Engineer: The target is a bacterial PPC domain-containing protein, with this sequence: MKDFKKFKNFYILKISRGEKINETIANFCKKEAKKGGFFIGIGAVENATLAHYKVANKKYSEKKIRKPLELTNLTGNVCFSGKEIIVHSHATLADSNLKTIAGHLVEAKVSGACEIIFIPFNQKIEKVYDKITGLKLMKF

The starting binder is a nanobody: EVQLQASGGGLVQAGGSLRLSCAASRSLSSFNSMGWYRQAPGKQRELVASITRDGTTNYPDSVKGRFAISRDNAENTVYLQMNSLKPEDTAVYYCNTLLLNTIVFWGQGTQVTVSS

Predicted starting complex, target first:
Amino acid sequence: MKDFKKFKNFYILKISRGEKINETIANFCKKEAKKGGFFIGIGAVENATLAHYKVANKKYSEKKIRKPLELTNLTGNVCFSGKEIIVHSHATLADSNLKTIAGHLVEAKVSGACEIIFIPFNQKIEKVYDKITGLKLMKF
Amino acid sequence: EVQLQASGGGLVQAGGSLRLSCAASRSLSSFNSMGWYRQAPGKQRELVASITRDGTTNYPDSVKGRFAISRDNAENTVYLQMNSLKPEDTAVYYCNTLLLNTIVFWGQGTQVTVSS
């Protein structure tokens, strides 16, 4: 991932057609030695996988959508669990009839472009296991 | 949805070796990371080894050089090779996984007892 511009307090990232969204954000953070951050983006994707997690019974579901979709909103954060980088994002997607589907973004491939504002943290935020939810959550 | 089956515990003399296995009900490539933890009586559960999807491993100083985590993607199994075992390694050992960058699944524990 080399297609970004640094501003005083944030970056603009451009994820090229054919690249995977969460993977490219993770690689940007690794290569540019970022301590994590928050991001919002828009674009066009295909082969998106969305998920939903039910905290009450700790069950999850996934849905893969192969067709091209508008990425009308991408929101997420990058944190750490020890040395492991964790990209956590949610997406809202729209089809050619403007019907929407949203959820936890497992991954998607960029079909047109994906443009992201990335606001870096100045210190790492750790995510740790929470037994009540069954999730790795931010610890302060 | 994710089932983890840990095995390979037992009784071993100090200085000995054991290999723990953790069989997963789905492809290991679907997890962001996998790990081994241990819990001695009256103590909190602590990490002893982890491996990320890209193969990066991590160990605390108490086991570094003695324990090695590995995986076999064909068998959907994660291993913990434990060498030069000490009585303080006595604990219940658990494996876990991270899925979807946020969901943690645990296996049941397997007892490791190291006698002097």
């Amino acid at each position: 991932m080399k297609d970004f511009k640094k501003f005083k307090n944030f970056y603009i990232l451009k994820i090229s057609r054919g690249e995977k969204i969460n993977e490219t954000i993770a690689n940007f953070c690794k290569k540019e030695a970022k301590k994590g951050g928050f991001f919002i983006g828009i674009g066009a994707v295909e082969n998106a996988t969305l998920a939903h997690y039910k905290v009450a019974n700790k069950k999850y579901s996934e849905k893969k959508i192969r067709k091209p979709l508008e990425l009308t909103n991408l929101t997420g954060n990058v944190c750490f669990s020890g040395k492991e980088i964790i990209v956590h994002s949610h997406a809202t997607l729209a089809d050619s009839n403007l019907k929407t589907i949203a959820g936890h973004l497992v991954e998607a491939k960029v079909s047109g472009a994906c443009e992201i504002i990335f606001i870096p943290f100045n210190q790492k935020i750790e995510k740790v296991y929470d037994k009540i939810t069954g999730l790795k959550l931010m610890k302060f | 949805e994710v089932q983890l089956q840990a095995s390979g515990g037992g009784l071993v003399q100090a200085g000995g070796s054991l290999r723990l296995s953790c069989a997963a009900s789905r492809s290991l490539s679907s997890f962001n990371s996998m790990g081994w933890y241990r819990q001695a009586p009256g103590k909190q559960r602590e990490l002893v080894a982890s491996i990320t999807r890209d193969g990066t491993t991590n160990y605390p100083d108490s086991v570094k050089g003695r324990f090695a985590i590995s995986r076999d993607n064909a068998e959907n199994t994660v291993y913990l090779q434990m060498n030069s075992l000490k009585p303080e390694d006595t604990a219940v050992y658990y494996c876990n996984t991270l899925l979807l960058n946020t969901i943690v699944f645990w296996g049941q524990g397997t007892q490791v007892t190291v006698s002097s």

Where do they meet?

Analyst: The structures and effects here are all predictions, with no binding measurements behind them. Numbering runs sequentially along each chain, not by an antibody scheme.

The binder's CDR3, residues 98 to 105, lies against target strands carrying Tyr53, Tyr60, Ile86, His104 and Leu135, and pairs its backbone with target Gly134 and Lys136. In CDR1 and CDR2, binder Ser33 and Thr52 meet target Glu84, while binder Asp54 forms a salt bridge with target Lys30.

Engineer: Does changing the binder's threonine 52 to isoleucine, threonine 102 to leucine and phenylalanine 105 to tyrosine improve binding?

Analyst: Yes, predicted binding improves, and this variant becomes the parent sequence. Ile52 still rests against target Glu84. Leu102 gives up threonine's side-chain hydrogen bond to target Lys136, but keeps the backbone pairing and the Leu135 contact, and adds target His104. Tyr105 stays against target Tyr60, while its new hydroxyl bonds to the backbone of target Lys58. Binder Asp54 loses its salt bridge. The added contacts may outweigh the losses, but no single substitution can take the credit.

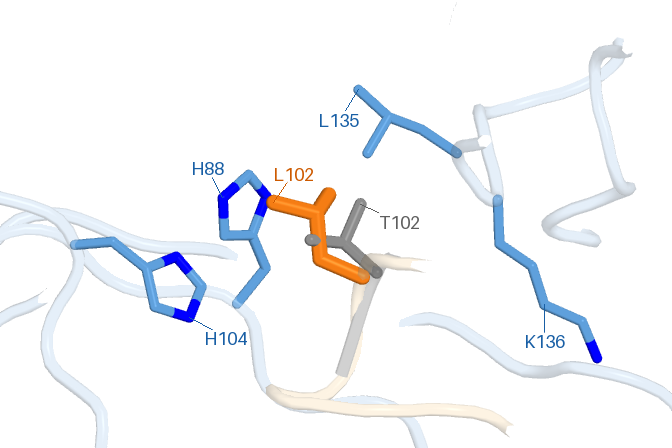
Threonine 102 to leucine, with the old side chain gray, the new one orange, and target His88, His104, Leu135 and Lys136 blue. These views use one predicted model apiece and draw its polar contacts as dashes; the description keeps to bonds found in a majority of the models.

Engineer: Does leucine 98 to aspartate leave binding intact?

Analyst: No, it is predicted to impair binding severely, so the parent sequence stays. Leu98 lies against target Lys136, and with aspartate the binder cannot be placed reliably. An acid beside a lysine may sound attractive, but much of lysine's side chain is hydrocarbon, which probably suits a nonpolar neighbour better.

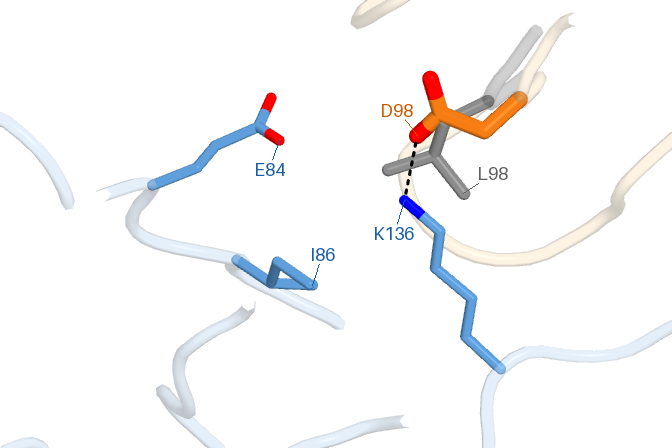
Leucine 98 to aspartate, beside target Glu84, Ile86 and Lys136.

Engineer: How is recognition affected by asparagine 32 to leucine, leucine 102 to serine and tyrosine 105 to aspartate?

Analyst: Predicted recognition suffers badly, and the variant is dropped. In the parent sequence, Asn32 in CDR1 only grazes target Glu84, whereas Leu102 contacts target His104 and Leu135, and Tyr105 contacts target Lys58 and Tyr60. The variant has no dependable bound structure. Replacing two large packing side chains with small polar ones is a plausible cause, though the three effects cannot be separated.

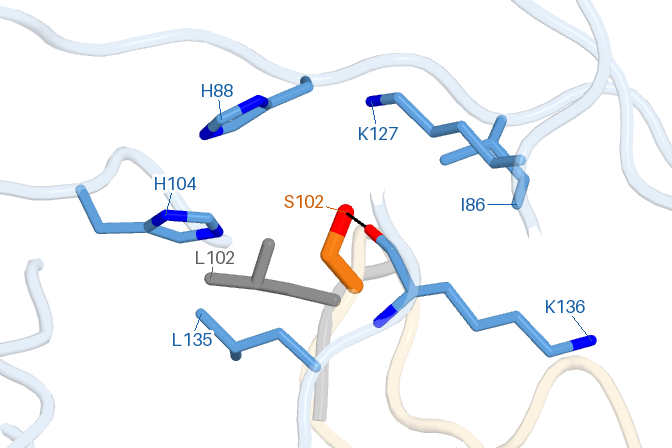
Leucine 102 to serine, with target residues including His88, His104, Leu135 and Lys136.

Engineer: Is the isoleucine 103 to methionine variant expected to keep, gain or lose binding?

Analyst: It is expected to keep it, at about the same level. Methionine occupies the same CDR3 spot against target Tyr53, Tyr60 and Leu135, although binder Leu100 stops packing against target His104. This patch seems to accept either a branched or a flexible hydrophobic side chain. With no clear gain, Ile103 stays.

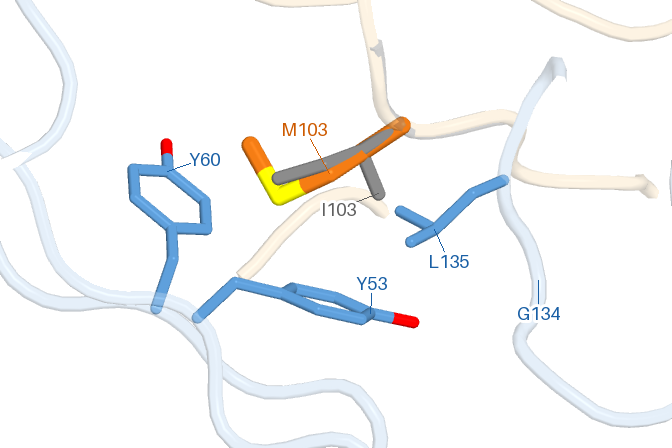
Isoleucine 103 to methionine, among target Tyr53, Tyr60, Gly134 and Leu135.

Engineer: Do asparagine 32 to arginine, leucine 98 to tryptophan and leucine 99 to tyrosine compromise binding relative to the parent sequence?

Analyst: Yes, they compromise predicted binding heavily, and none is kept. Binder Asn32 has only a glancing contact with target Glu84, while Leu98 and Leu99 lean on target Lys136 and Tyr60 respectively. All three replacements are larger, so crowding is possible, but no trustworthy complex emerges to show where the trouble lies.

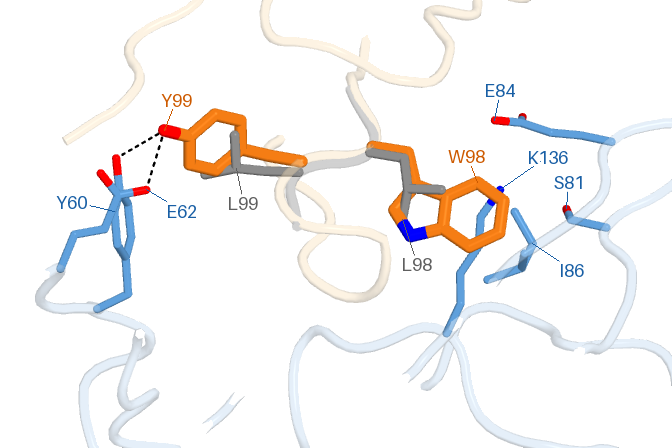
Leucine 98 to tryptophan and leucine 99 to tyrosine, near target Tyr60, Glu62, Glu84, Ile86 and Lys136.

Engineer: Suppose someone changes leucine 102 to isoleucine, valine 104 to tryptophan and tyrosine 105 to valine. Is that an upgrade?

Analyst: No, it is a large predicted downgrade, and the parent sequence stands. Binder Leu102 and Val104 make the backbone hydrogen bonds to target Lys136 and Gly134, and Val104 also fits against target Tyr129 and Lys136. The variant's placement is uncertain. Different branching at 102 or a bulky ring at 104 might disturb the pairing, and valine at 105 lacks the ring and hydroxyl that meet target Tyr60 and Lys58.

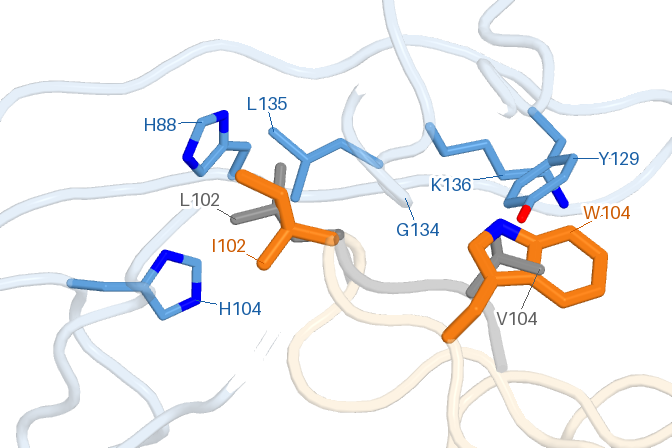
Leucine 102 to isoleucine and valine 104 to tryptophan, near target His104, Tyr129, Gly134, Leu135 and Lys136.

Engineer: Does leucine 100 to phenylalanine improve binding to the target?

Analyst: Yes, modelled binding improves, and Phe100 joins the parent sequence. Leucine at this CDR3 position touches target Tyr60, His104 and Val106. Phenylalanine trades the His104 packing for target Ala51 and Glu62, keeping the other contacts and its backbone hydrogen bond to His104. Elsewhere, binder Arg26 gains a salt bridge to target Glu62, and binder Asp54 regains its bridge to target Lys30. The broad ring probably covers this strand surface better and may help seat the other loops.

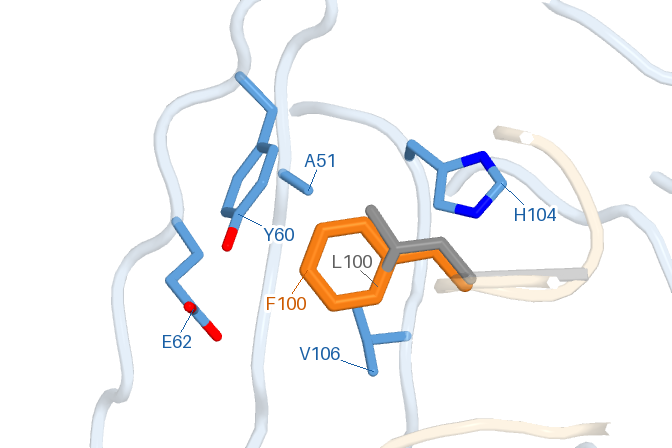
Leucine 100 to phenylalanine, among target Ala51, Tyr60, Glu62, His104 and Val106.

Engineer: Does asparagine 101 to histidine leave binding intact?

Analyst: No, it impairs predicted binding, so Asn101 stays in CDR3. Both residues sit against target Ile86 and Val87 and hydrogen bond to the Val87 backbone, and binder Phe100 even gains packing with target His104. The contacts do not explain the loss.

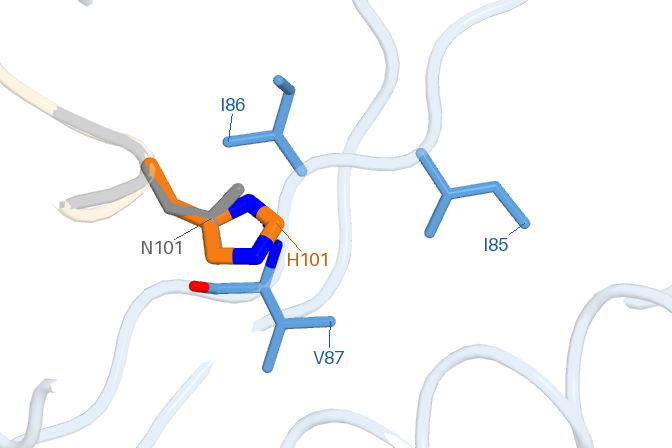
Asparagine 101 to histidine, beside target Ile85, Ile86 and Val87.

Engineer: What does tyrosine 105 to glycine do to recognition of the target?

Analyst: Recognition is predicted to suffer, and Tyr105 is retained. Glycine makes no lasting contact, giving up both the packing against target Tyr60 and the hydrogen bond to the Lys58 backbone. Binder Val2 picks up a contact with that target tyrosine, apparently too little to compensate. Glycine may also loosen the end of CDR3.

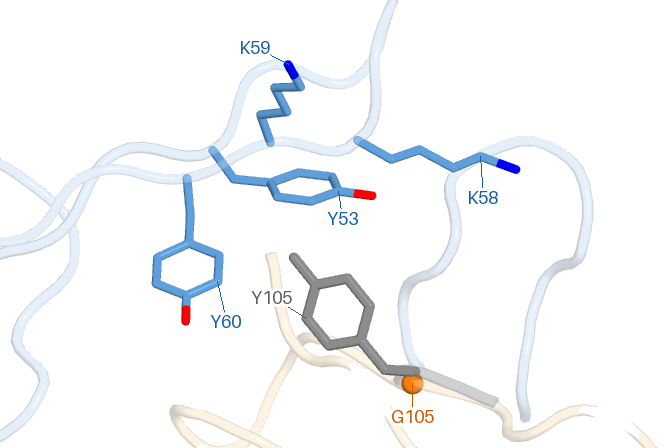
Tyrosine 105 to glycine, near target Tyr53, Lys58, Lys59 and Tyr60.

Engineer: Should a variant with isoleucine 52 to leucine, leucine 98 to isoleucine and isoleucine 103 to methionine keep, gain or lose binding?

Analyst: It is expected to lose some binding and is set aside. Each position keeps its target partners: Glu84 for 52, Lys136 for 98, and Tyr53, Tyr60 and Leu135 for 103. The contacts therefore offer no explanation. Met103 alone is neutral in an earlier parent sequence, which tentatively points to the altered branching at 52 or 98, or to the combination.

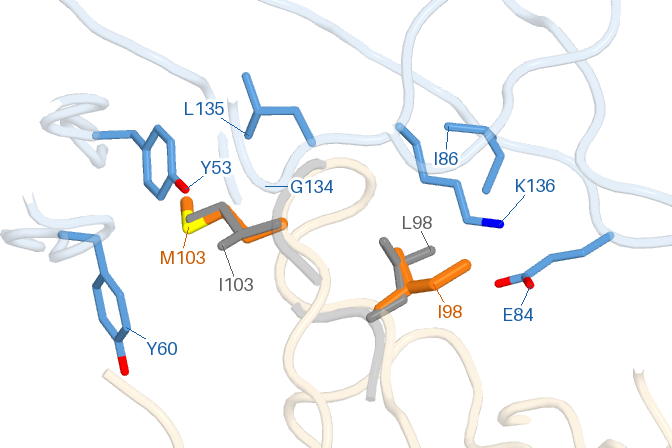
Isoleucine 103 to methionine and leucine 98 to isoleucine, near target Tyr53, Tyr60, Ile86, Leu135 and Lys136.

Engineer: Do isoleucine 52 to methionine, leucine 98 to isoleucine and valine 104 to isoleucine compromise binding?

Analyst: Yes, the predicted loss is large, and the parent sequence is unchanged. Yet Met52 still meets target Glu84, Ile98 still meets target Lys136, and Ile104 retains valine's contacts with target Tyr129, Gly134 and Lys136. Nothing there accounts for the drop. Space at 104 could be tight, but this variant does not isolate that substitution.

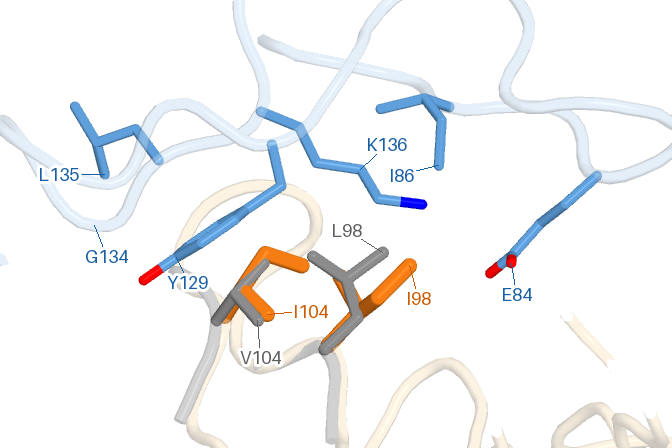
Valine 104 to isoleucine and leucine 98 to isoleucine, near target Glu84, Ile86, Tyr129, Gly134 and Lys136.

Engineer: Suppose someone changes serine 33 to asparagine. Is that an upgrade for binding?

Analyst: No, it is a computed downgrade, so Ser33 stays. This CDR1 serine hydrogen bonds to target Glu84. Asparagine does too, and also presses against that glutamate, so no lost contact explains the result. Perhaps the small hydroxyl makes the bond with less strain.

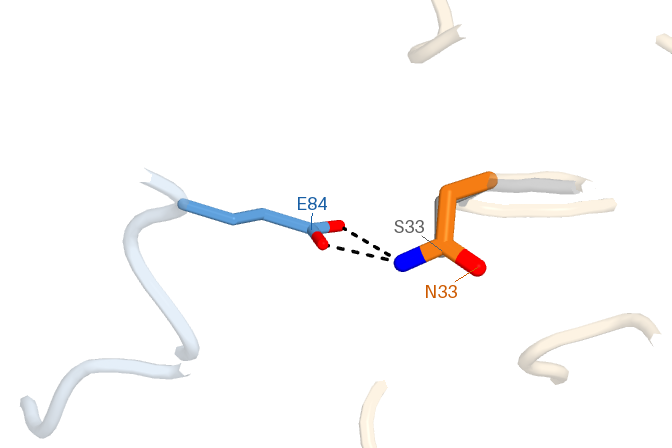
Serine 33 to asparagine, beside target Glu84.

Engineer: Does leucine 98 to phenylalanine improve binding?

Analyst: Yes, predicted binding improves, and this variant becomes the parent sequence. Where leucine reaches only target Lys136, phenylalanine also reaches target Glu84 and Ile86. A flat nonpolar ring plausibly spans the isoleucine and the hydrocarbon stems of the two charged residues. The poorly performing tryptophan variant may signal a size limit, although it carries other substitutions too.

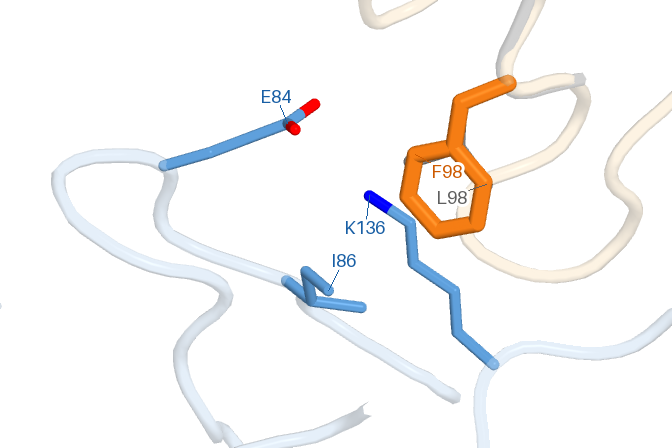
Leucine 98 to phenylalanine, beside target Glu84, Ile86 and Lys136.

Engineer: Does phenylalanine 98 to lysine leave binding intact?

Analyst: No, it is predicted to impair binding severely, and Phe98 stays. The ring lies against target Glu84, Ile86 and Lys136, whereas lysine yields no reliable arrangement. It could in principle pair with the glutamate, but would also bring positive charge near the target's lysine and isoleucine. Together with the aspartate result, this suggests that position 98 disfavours either charge.

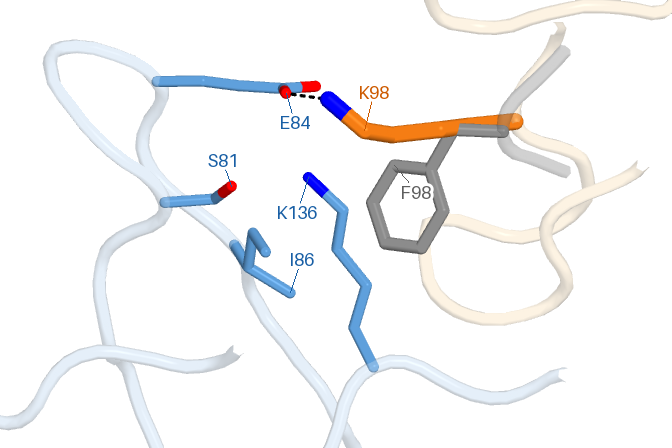
Phenylalanine 98 to lysine, near target Ser81, Glu84, Ile86 and Lys136.

Engineer: How does recognition respond to isoleucine 52 to tyrosine, isoleucine 103 to methionine and valine 104 to asparagine?

Analyst: Modelled recognition suffers greatly, and the variant is dropped. The binder sits differently, with Tyr52 meeting target Ser81 instead of Glu84. Met103 leaves target Tyr53 and Leu135 for Ala51, Glu62 and Val106, the patch that binder Phe100 covers in the parent sequence. Asn104 hydrogen bonds to target Tyr60 and no longer pairs with Gly134. Binder Glu1, Phe98 and Phe100 also lose contacts. CDR3 appears to slip out of register, perhaps because of polarity at 104 or bulk at 52.

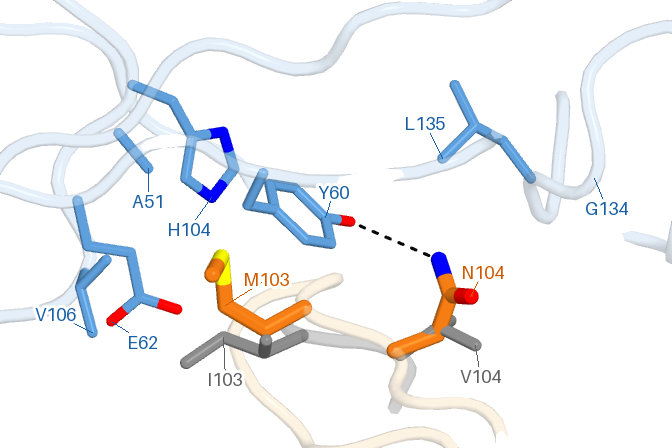
Isoleucine 103 to methionine and valine 104 to asparagine, with the old binder overlaid on the new pose, near target Ala51, Tyr60, Glu62, Val106, Gly134 and Leu135.

Engineer: Which design comes out best overall?

Analyst: The one carrying threonine 52 to isoleucine, leucine 98 to phenylalanine, leucine 100 to phenylalanine, threonine 102 to leucine and phenylalanine 105 to tyrosine. It is predicted to bind far better than the starting nanobody, and its interface is modelled with confidence. Its sequence is: EVQLQASGGGLVQAGGSLRLSCAASRSLSSFNSMGWYRQAPGKQRELVASIIRDGTTNYPDSVKGRFAISRDNAENTVYLQMNSLKPEDTAVYYCNTFLFNLIVYWGQGTQVTVSS

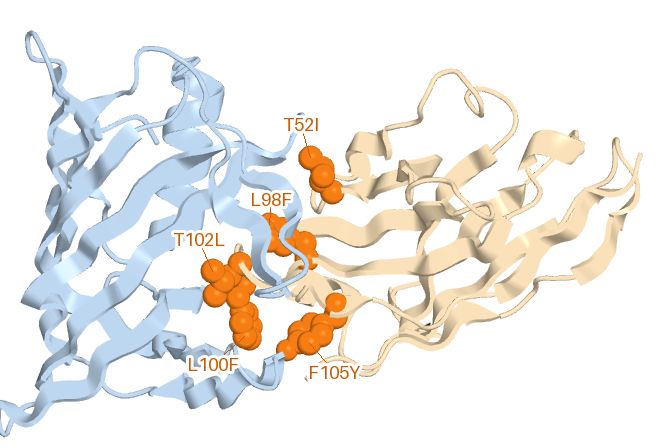
The whole final complex, with the target pale blue, the binder pale orange and the side chains that differ from the start as orange spheres.

Engineer: So what does this target want from a binder?

Analyst: The predictions favour a largely hydrophobic CDR3 whose backbone pairs with target Gly134 and Lys136. Single substitutions support three aromatic residues: Phe98 against target Glu84, Ile86 and Lys136; Phe100 across target Ala51, Tyr60, Glu62 and Val106; and Tyr105 on target Tyr60, bonding to the Lys58 backbone. Binder position 103 accepts isoleucine or methionine. At the polar contacts, binder Ser33 and Asn101 do better than their larger replacements. Support for binder Ile52, Leu102 and Val104 is less direct, since they change only in combinations.

The predictions argue against charge at 98, removing the side chain at 105 and, more tentatively, a larger or polar residue at 104. They also caution against stacking conservative substitutions, which can keep the same partners and still weaken expected binding.